# Fitting a nanobody to a DUF7674 protein

The target is a DUF7674 domain-containing protein from Sphingobacteriaceae, possibly a single domain of it: METKVIKTIREWLPQVIHEQICDDYTALQSLAGYFLQHIHGDEDQQAMAIEAAQIVNILYLNGKLHDKNAIENEFLSIIANEETPKSLKKHLAFFPKELRQVYLKTIIEN

The starting binder is a 114-residue nanobody: DVQLQESGGGLVQAGGSLRLSCAASGSISDLNLMGWWRQAPGKEREFVARITDAGITQLADSVKGRFTISIDSAENTLALQMNRLKPEDTAVYYCFAIRAGQYWGQGTQVTVSS

The site is mostly helical, taking in the target's Trp12, a stretch from Glu43 to Asn62, and another from Ala93 to Arg100 that includes a short loop at Phe95 and Pro96. Nanobody residues are numbered sequentially, without an antibody scheme. Every structure and binding effect here comes from prediction rather than measurement.

Each substitution is in the binder, and each variant is built on and compared with the incumbent, the best design so far.

## The edge of CDR3 and the CDR2 loop

The binder's Gln102, in CDR3, rests against the target's Trp12. What would you predict for complex formation with Gln102Arg? It is predicted to be essentially unaffected, so the starting design remains the incumbent. Arginine also lies against the tryptophan, which suggests that either long polar side chain can supply this contact.

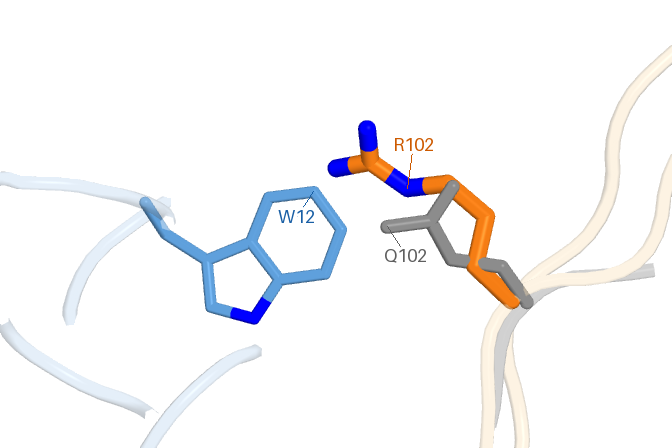
Gln102Arg beside the target's Trp12, with the old side chain in gray, the new one in orange and target residues in blue. Throughout, dashed lines are the polar contacts of just the one model drawn; only those that persist from model to model count as bonds in the text.

In CDR2, Thr52 grazes the target's Ile50, and Ala54 sits against its Ala93. How does Thr52Glu with Ala54Trp look for binding? Very poor: predicted binding deteriorates sharply, and the pair is dropped. The variant cannot be placed reliably on the target. A charge near isoleucine or a bulky ring in alanine's place could be responsible.

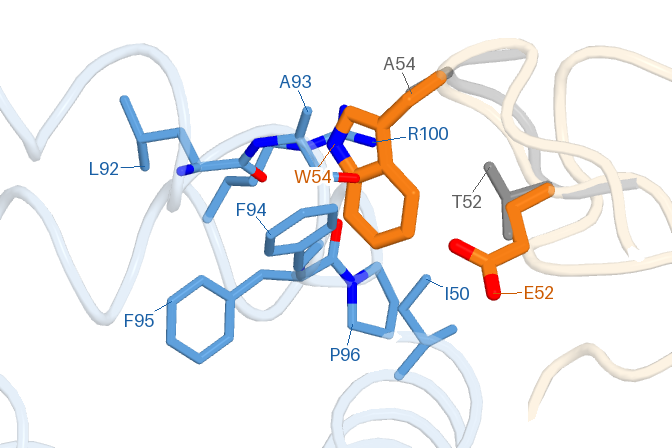
Thr52Glu and Ala54Trp laid onto the incumbent's pose, near the target's Ile50, Ala93 and Phe94.

Asp30 in CDR1 hydrogen-bonds through its backbone to the target's Lys97, while Ile56 in CDR2 nestles against the target's Ile50, Ala93 and Phe94. With Asp30Trp and Ile56Trp, does the nanobody bind better or worse than the incumbent? Far worse in the prediction, and neither is kept. No dependable complex emerges. Tryptophan may be too large for the hydrophobic patch, though the change at position 30 could matter as much.

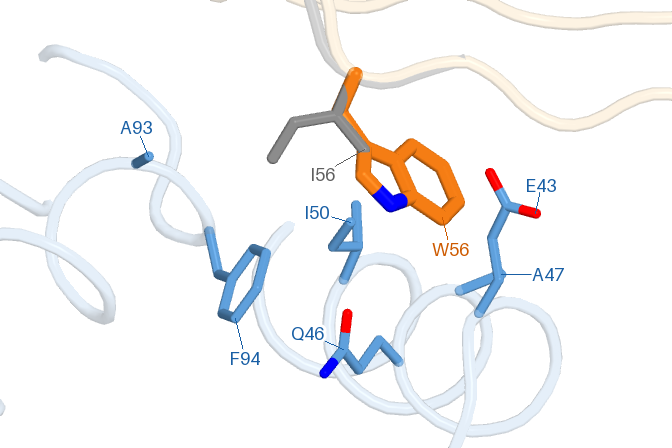
Ile56Trp laid onto the incumbent's pose, near the target's Ile50, Ala93 and Phe94.

Close to Ile56 and its patch, the binder's Gln58 leans on the target's Ala47. What do you expect of Ile56Met with Gln58Asp? Complex formation is predicted to be strongly disfavoured, so the incumbent stands. The binding geometry is again uncertain. Methionine may fit the patch poorly, or aspartate may bring negative charge too near the target's Asp44.

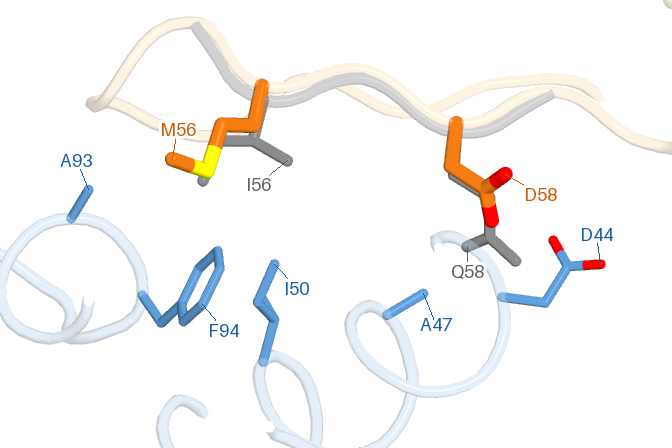
Ile56Met and Gln58Asp laid onto the incumbent's pose, with the target's Asp44, Ala47, Ile50, Ala93 and Phe94.

## CDR1 and the middle of CDR3

Leu33 in CDR1 lies against the target's Gln54, and Gly101 in CDR3 just brushes its Ile58. How does Leu33Met with Gly101Lys look? Promising: predicted binding improves, and this variant becomes the incumbent. Met33 still meets Gln54, and Lys101 makes only glancing contact with Ile58. These contacts do not explain the gain, and neither substitution can claim it alone.

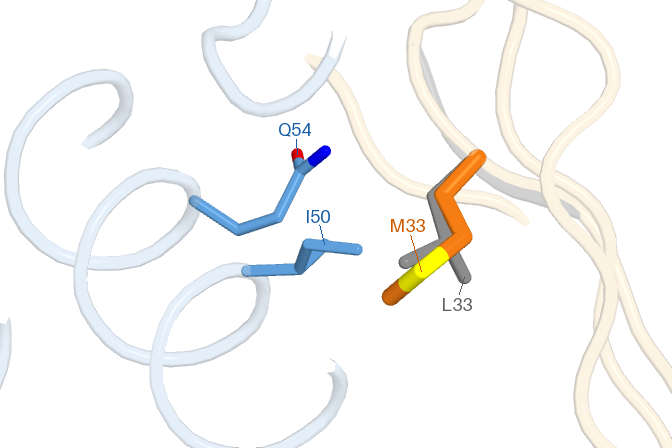
Leu33Met with the target's Ile50 and Gln54.

Ala100 in CDR3 touches the target's Leu61 and hydrogen-bonds through its backbone to the target's Asn62. Does Ala100Phe bind better or worse than the incumbent? Better, by prediction, and it is carried forward. Phenylalanine keeps both interactions, and its ring probably covers more of the leucine than a methyl group can.

Hydrogen bonds shift elsewhere too. The binder's Asn32 backbone now reaches the target's Gln54, and the binder's Asp53 replaces Asn32 in bonding to the backbone of the target's Lys97. The binder's Ser29 loses its bond to that lysine.

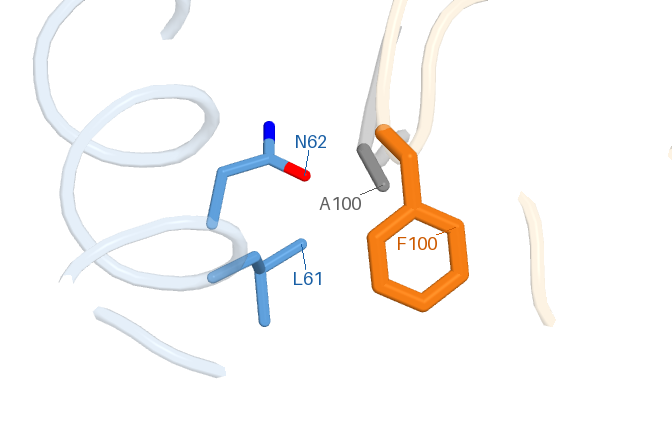
Ala100Phe with the target's Leu61 and Asn62.

Leu31 in CDR1 offers a backbone hydrogen bond to the target's Lys97. What would you predict for Leu31Glu? Complex formation is predicted to be disfavoured, and leucine stays. The backbone bond survives, but glutamate forms no salt bridge with the lysine, and the newly gained bonds from the binder's Asn32 and Asp53 disappear. Leucine may help hold the loop in shape.

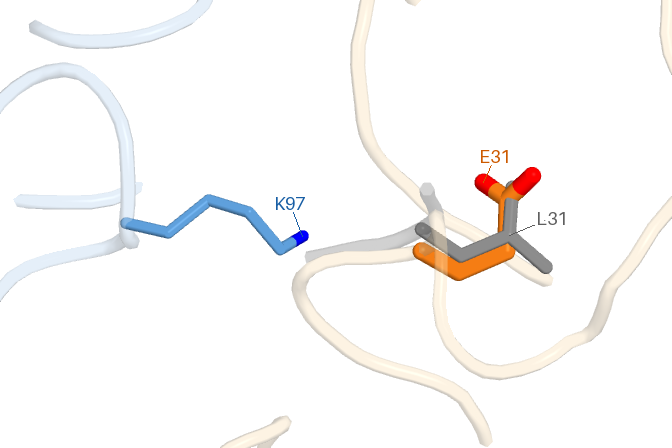
Leu31Glu with the target's Lys97.

## The surface from Ala93 to Glu98, and its neighbours

In CDR2, Ala54 still touches the target's Ala93, and Ile56 its Ile50, Ala93 and Phe94. How does Ala54Ser with Ile56Leu look? Encouraging: modelled binding improves, making this the new incumbent. Serine stays against Ala93 and adds a hydrogen bond to its backbone, while leucine gives up Ile50 but holds Ala93 and Phe94.

Elsewhere, the binder's Ser29 regains its bond to the target's Lys97, and Phe100 settles against the target's Asn62. The salt bridge from framework Lys64 to the target's Asp44 is lost. Serine's added bond is a plausible source of the gain, but leucine may share the credit.

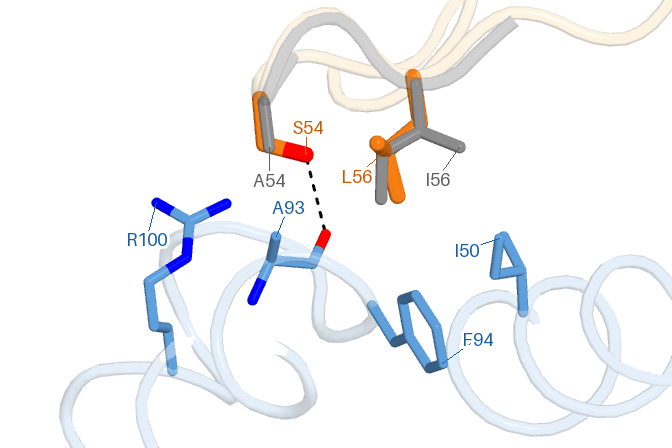
Ala54Ser and Ile56Leu with the target's Ile50, Ala93, Phe94 and Arg100.

The binder's Leu56 now covers the target's Ala93 and Phe94, with Thr52 still skimming its Ile50. Would you expect a variant carrying Thr52Asp and Leu56Val to hold the target more or less tightly than the incumbent? Much less tightly, as computed, so both are discarded. No trustworthy arrangement is found. Valine may fall short of the patch, or an acid may be unwelcome at position 52, as the earlier glutamate variant also hints.

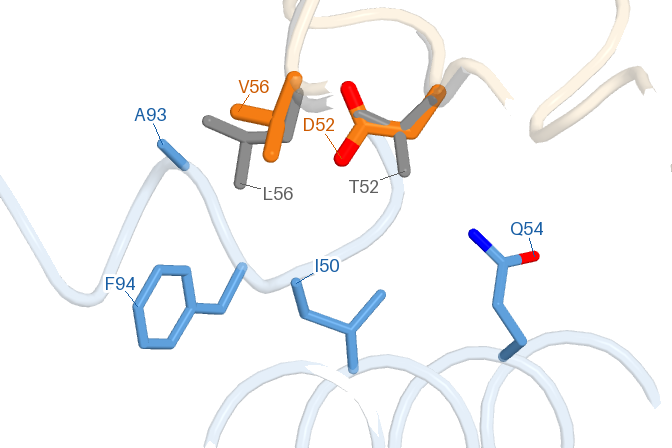
Thr52Asp and Leu56Val laid onto the incumbent's pose, near the target's Ile50, Gln54, Ala93 and Phe94.

Asn32 in CDR1 hydrogen-bonds to the target's Asn57 and Glu98, reaches its Gln54 through the backbone, and rests on its Pro96. What do you expect from Asn32Gln? Complex formation is predicted to be heavily disfavoured, and asparagine is retained. The model no longer settles on a complex. Glutamine carries the same amide one carbon farther out, so this network probably depends on exact reach.

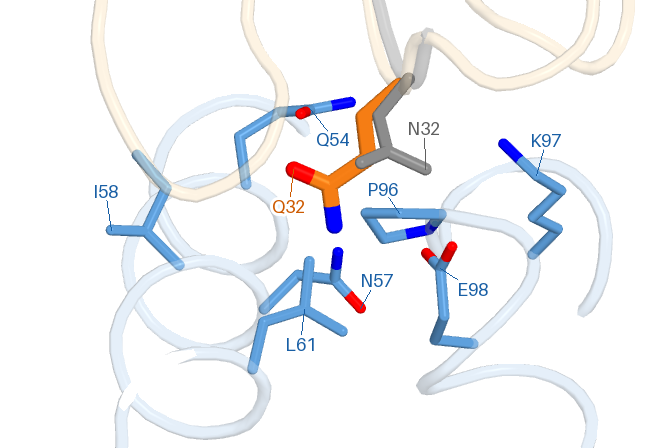
Asn32Gln laid onto the incumbent's pose, among the target's Gln54, Asn57, Pro96, Lys97 and Glu98.

The binder's Asp30 bonds through its backbone to the target's Lys97, and Phe100 lies against the target's Leu61 and Asn62. How does Asp30Tyr with Phe100Trp look? Very poor: predicted binding falls steeply, and the incumbent holds. Tyr30 loses the backbone bond. Trp100 keeps Leu61 and a backbone bond to Asn62, but no longer nestles against the asparagine. The binder's Asn32 also trades the target's Gln54 and Asn57 for Lys97. Either larger ring could be disturbing the fit.

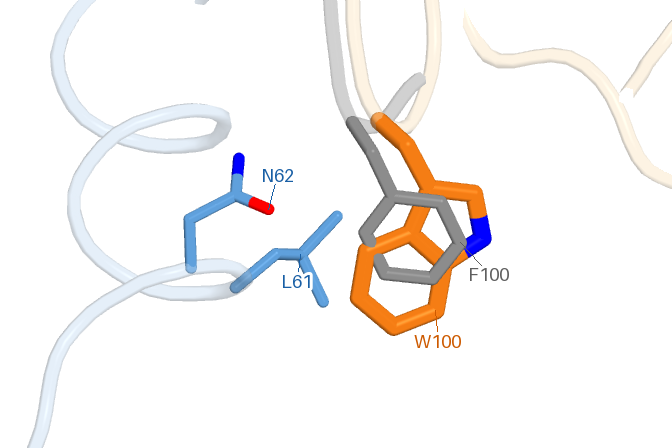
Phe100Trp with the target's Leu61 and Asn62.

Consider again the binder's Leu56, against the target's Ala93 and Phe94. Does Leu56Ala alone give a better or a worse binder? Far worse, according to the prediction, so leucine remains. The variant has no reliable placement. With nothing else changed, the likely cause is lost hydrophobic contact, since a methyl group cannot span the patch.

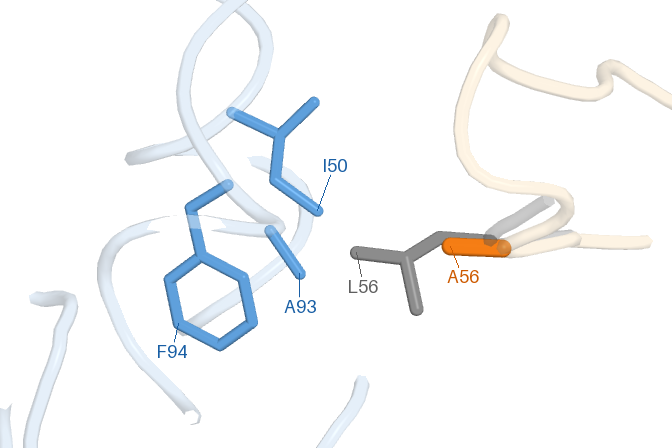
Leu56Ala laid onto the incumbent's pose, near the target's Ile50, Ala93 and Phe94.

## Around Gln54, Glu98 and Trp12

Met33 in CDR1 rests on the target's Gln54. What would you predict for Met33Gln? Complex formation is predicted to be about unchanged, and methionine stays. Glutamine only skims the target's Ile50 and Gln54, and the binder's Asn32 loses its bond to Gln54. However, the binder's Arg50 gains contact with Ile50, and Asp53 with the target's Pro96. These shifts may offset one another.

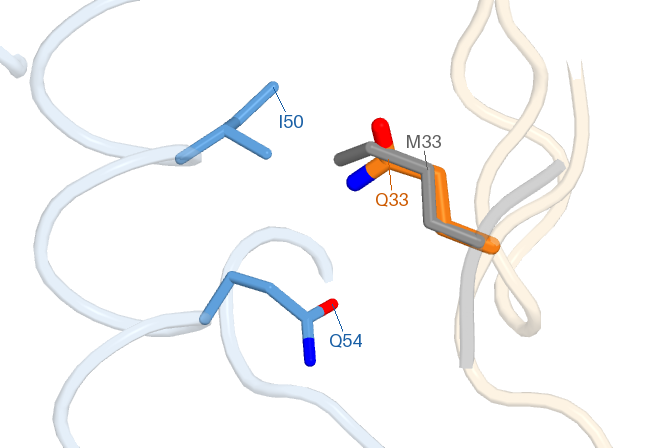
Met33Gln with the target's Ile50 and Gln54.

Arg99 in CDR3 forms a salt bridge with the target's Glu98, though it also sits near the like charge of Lys97. Its neighbour Phe100 covers the target's Leu61 and Asn62. How does Arg99Leu with Phe100Met look? Very poor: computed binding drops sharply, and both are rejected.

Leu99 makes only faint contacts, while Met100 keeps Leu61 and the backbone bond to Asn62. The binder shifts on the target, losing backbone bonds from its Ser29, Leu31 and Asn32. The salt bridge may be an anchor, although losing the ring could also contribute.

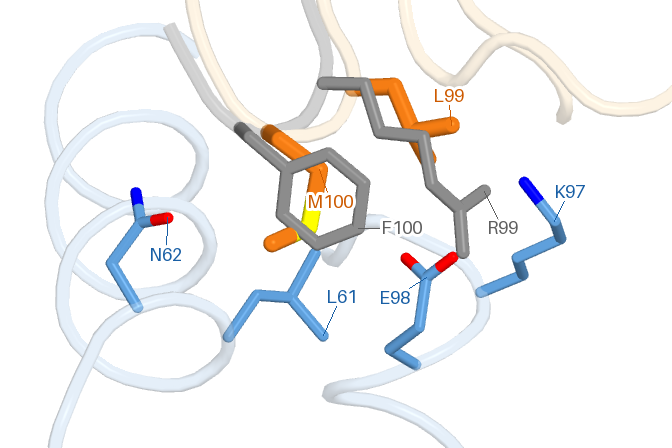
Arg99Leu and Phe100Met with the target's Leu61, Asn62, Lys97 and Glu98.

Arg50 in CDR2 lightly touches the target's Ala47 and Ile50, and Ile98 in CDR3 fits against its Trp12 and Ile58. Does the variant with Arg50Lys and Ile98Thr bind better or worse than the incumbent? Worse in the model, so the incumbent continues. Lys50 grazes only Ala47, Thr98 keeps Ile58 but loses Trp12, and the binder's Phe100 eases off the target's Asn62. The smaller, more polar threonine is the likelier cause, though it is not tested alone.

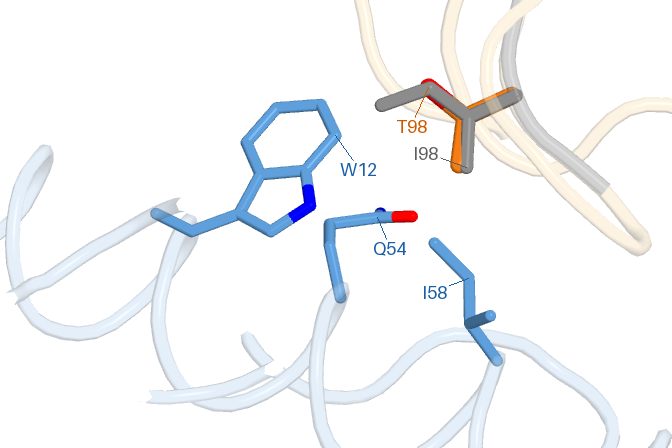
Ile98Thr with the target's Trp12, Gln54 and Ile58.

The binder's Leu31 bonds through its backbone to the target's Lys97, and Arg99 pairs with the target's Glu98. What do you expect of Leu31Tyr with Arg99His? Complex formation is predicted to be disfavoured, and neither is adopted. Tyr31 loses the backbone bond, His99 offers Glu98 a hydrogen bond in place of the salt bridge, and the binder's Asn32 lets go of the target's Asn57. Both a weaker charge interaction and a disturbed CDR1 are plausible causes.

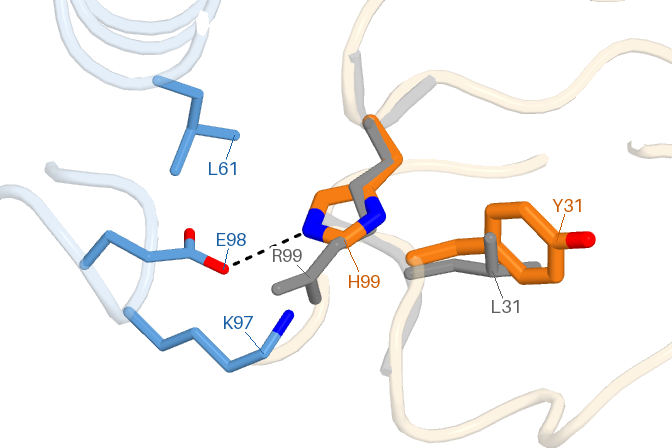
Leu31Tyr and Arg99His with the target's Leu61, Lys97 and Glu98.

With the binder's Leu31 bonded to the target's Lys97 and Gln102 against its Trp12, how does Leu31Glu with Gln102Tyr look? Poor: predicted binding deteriorates, and the incumbent stays. Both positions keep their contacts, and the binder's Lys64 regains its salt bridge, but its Ser29, Asn32 and Asp53 each lose a hydrogen bond. Since Leu31Glu was unfavourable alone, it may account for the decline.

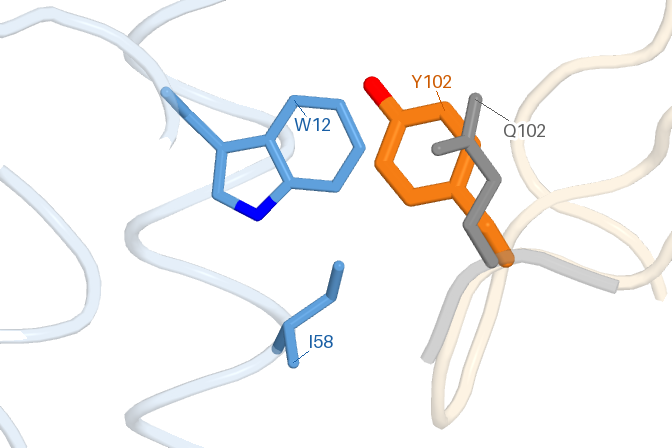
Gln102Tyr with the target's Trp12 and Ile58.

## The interface as a whole

The best design carries Leu33Met, Ala54Ser, Ile56Leu, Ala100Phe and Gly101Lys. It is predicted to bind far better than the starting nanobody, with a confidently modelled interface.

Its sequence is: DVQLQESGGGLVQAGGSLRLSCAASGSISDLNMMGWWRQAPGKEREFVARITDSGLTQLADSVKGRFTISIDSAENTLALQMNRLKPEDTAVYYCFAIRFKQYWGQGTQVTVSS

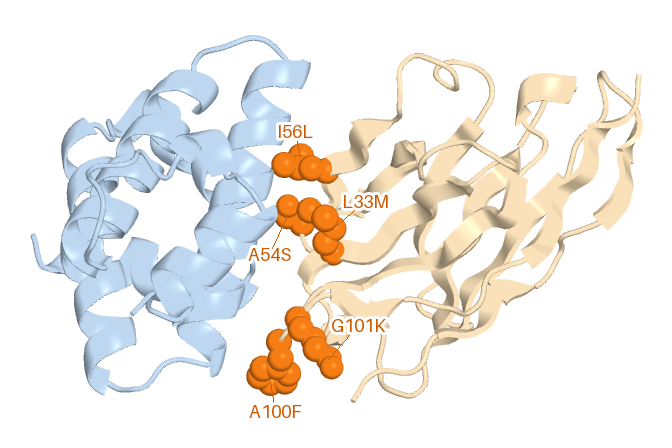
The final complex, with the target in pale blue, the binder in pale orange and side chains that differ from the start as orange spheres.

The predictions favour a binder that combines well-sized hydrophobic contacts with a precise polar network. In CDR1, the backbone of residues 29 to 31 holds the target's Lys97, with leucine preferred to glutamate at 31. Asparagine at 32 bonds to the target's Asn57 and Glu98, and even glutamine is a poor stand-in. In CDR2, Asp53 pairs with the target's Arg100, a small serine at 54 bonds to its Ala93, and leucine or isoleucine at 56 covers its Ala93 and Phe94.

In CDR3, the predictions favour isoleucine at 98 against the target's Trp12 and Ile58, arginine at 99 for its Glu98, and phenylalanine at 100 over its Leu61. Binder positions 33 and 102 allow some latitude. The clearest changes to avoid are lengthening Asn32, shrinking Leu56 to alanine and placing glutamate at 31. Acids at 52 and large aromatics at 30, 54 or 56 also look risky, though that evidence comes only from paired substitutions.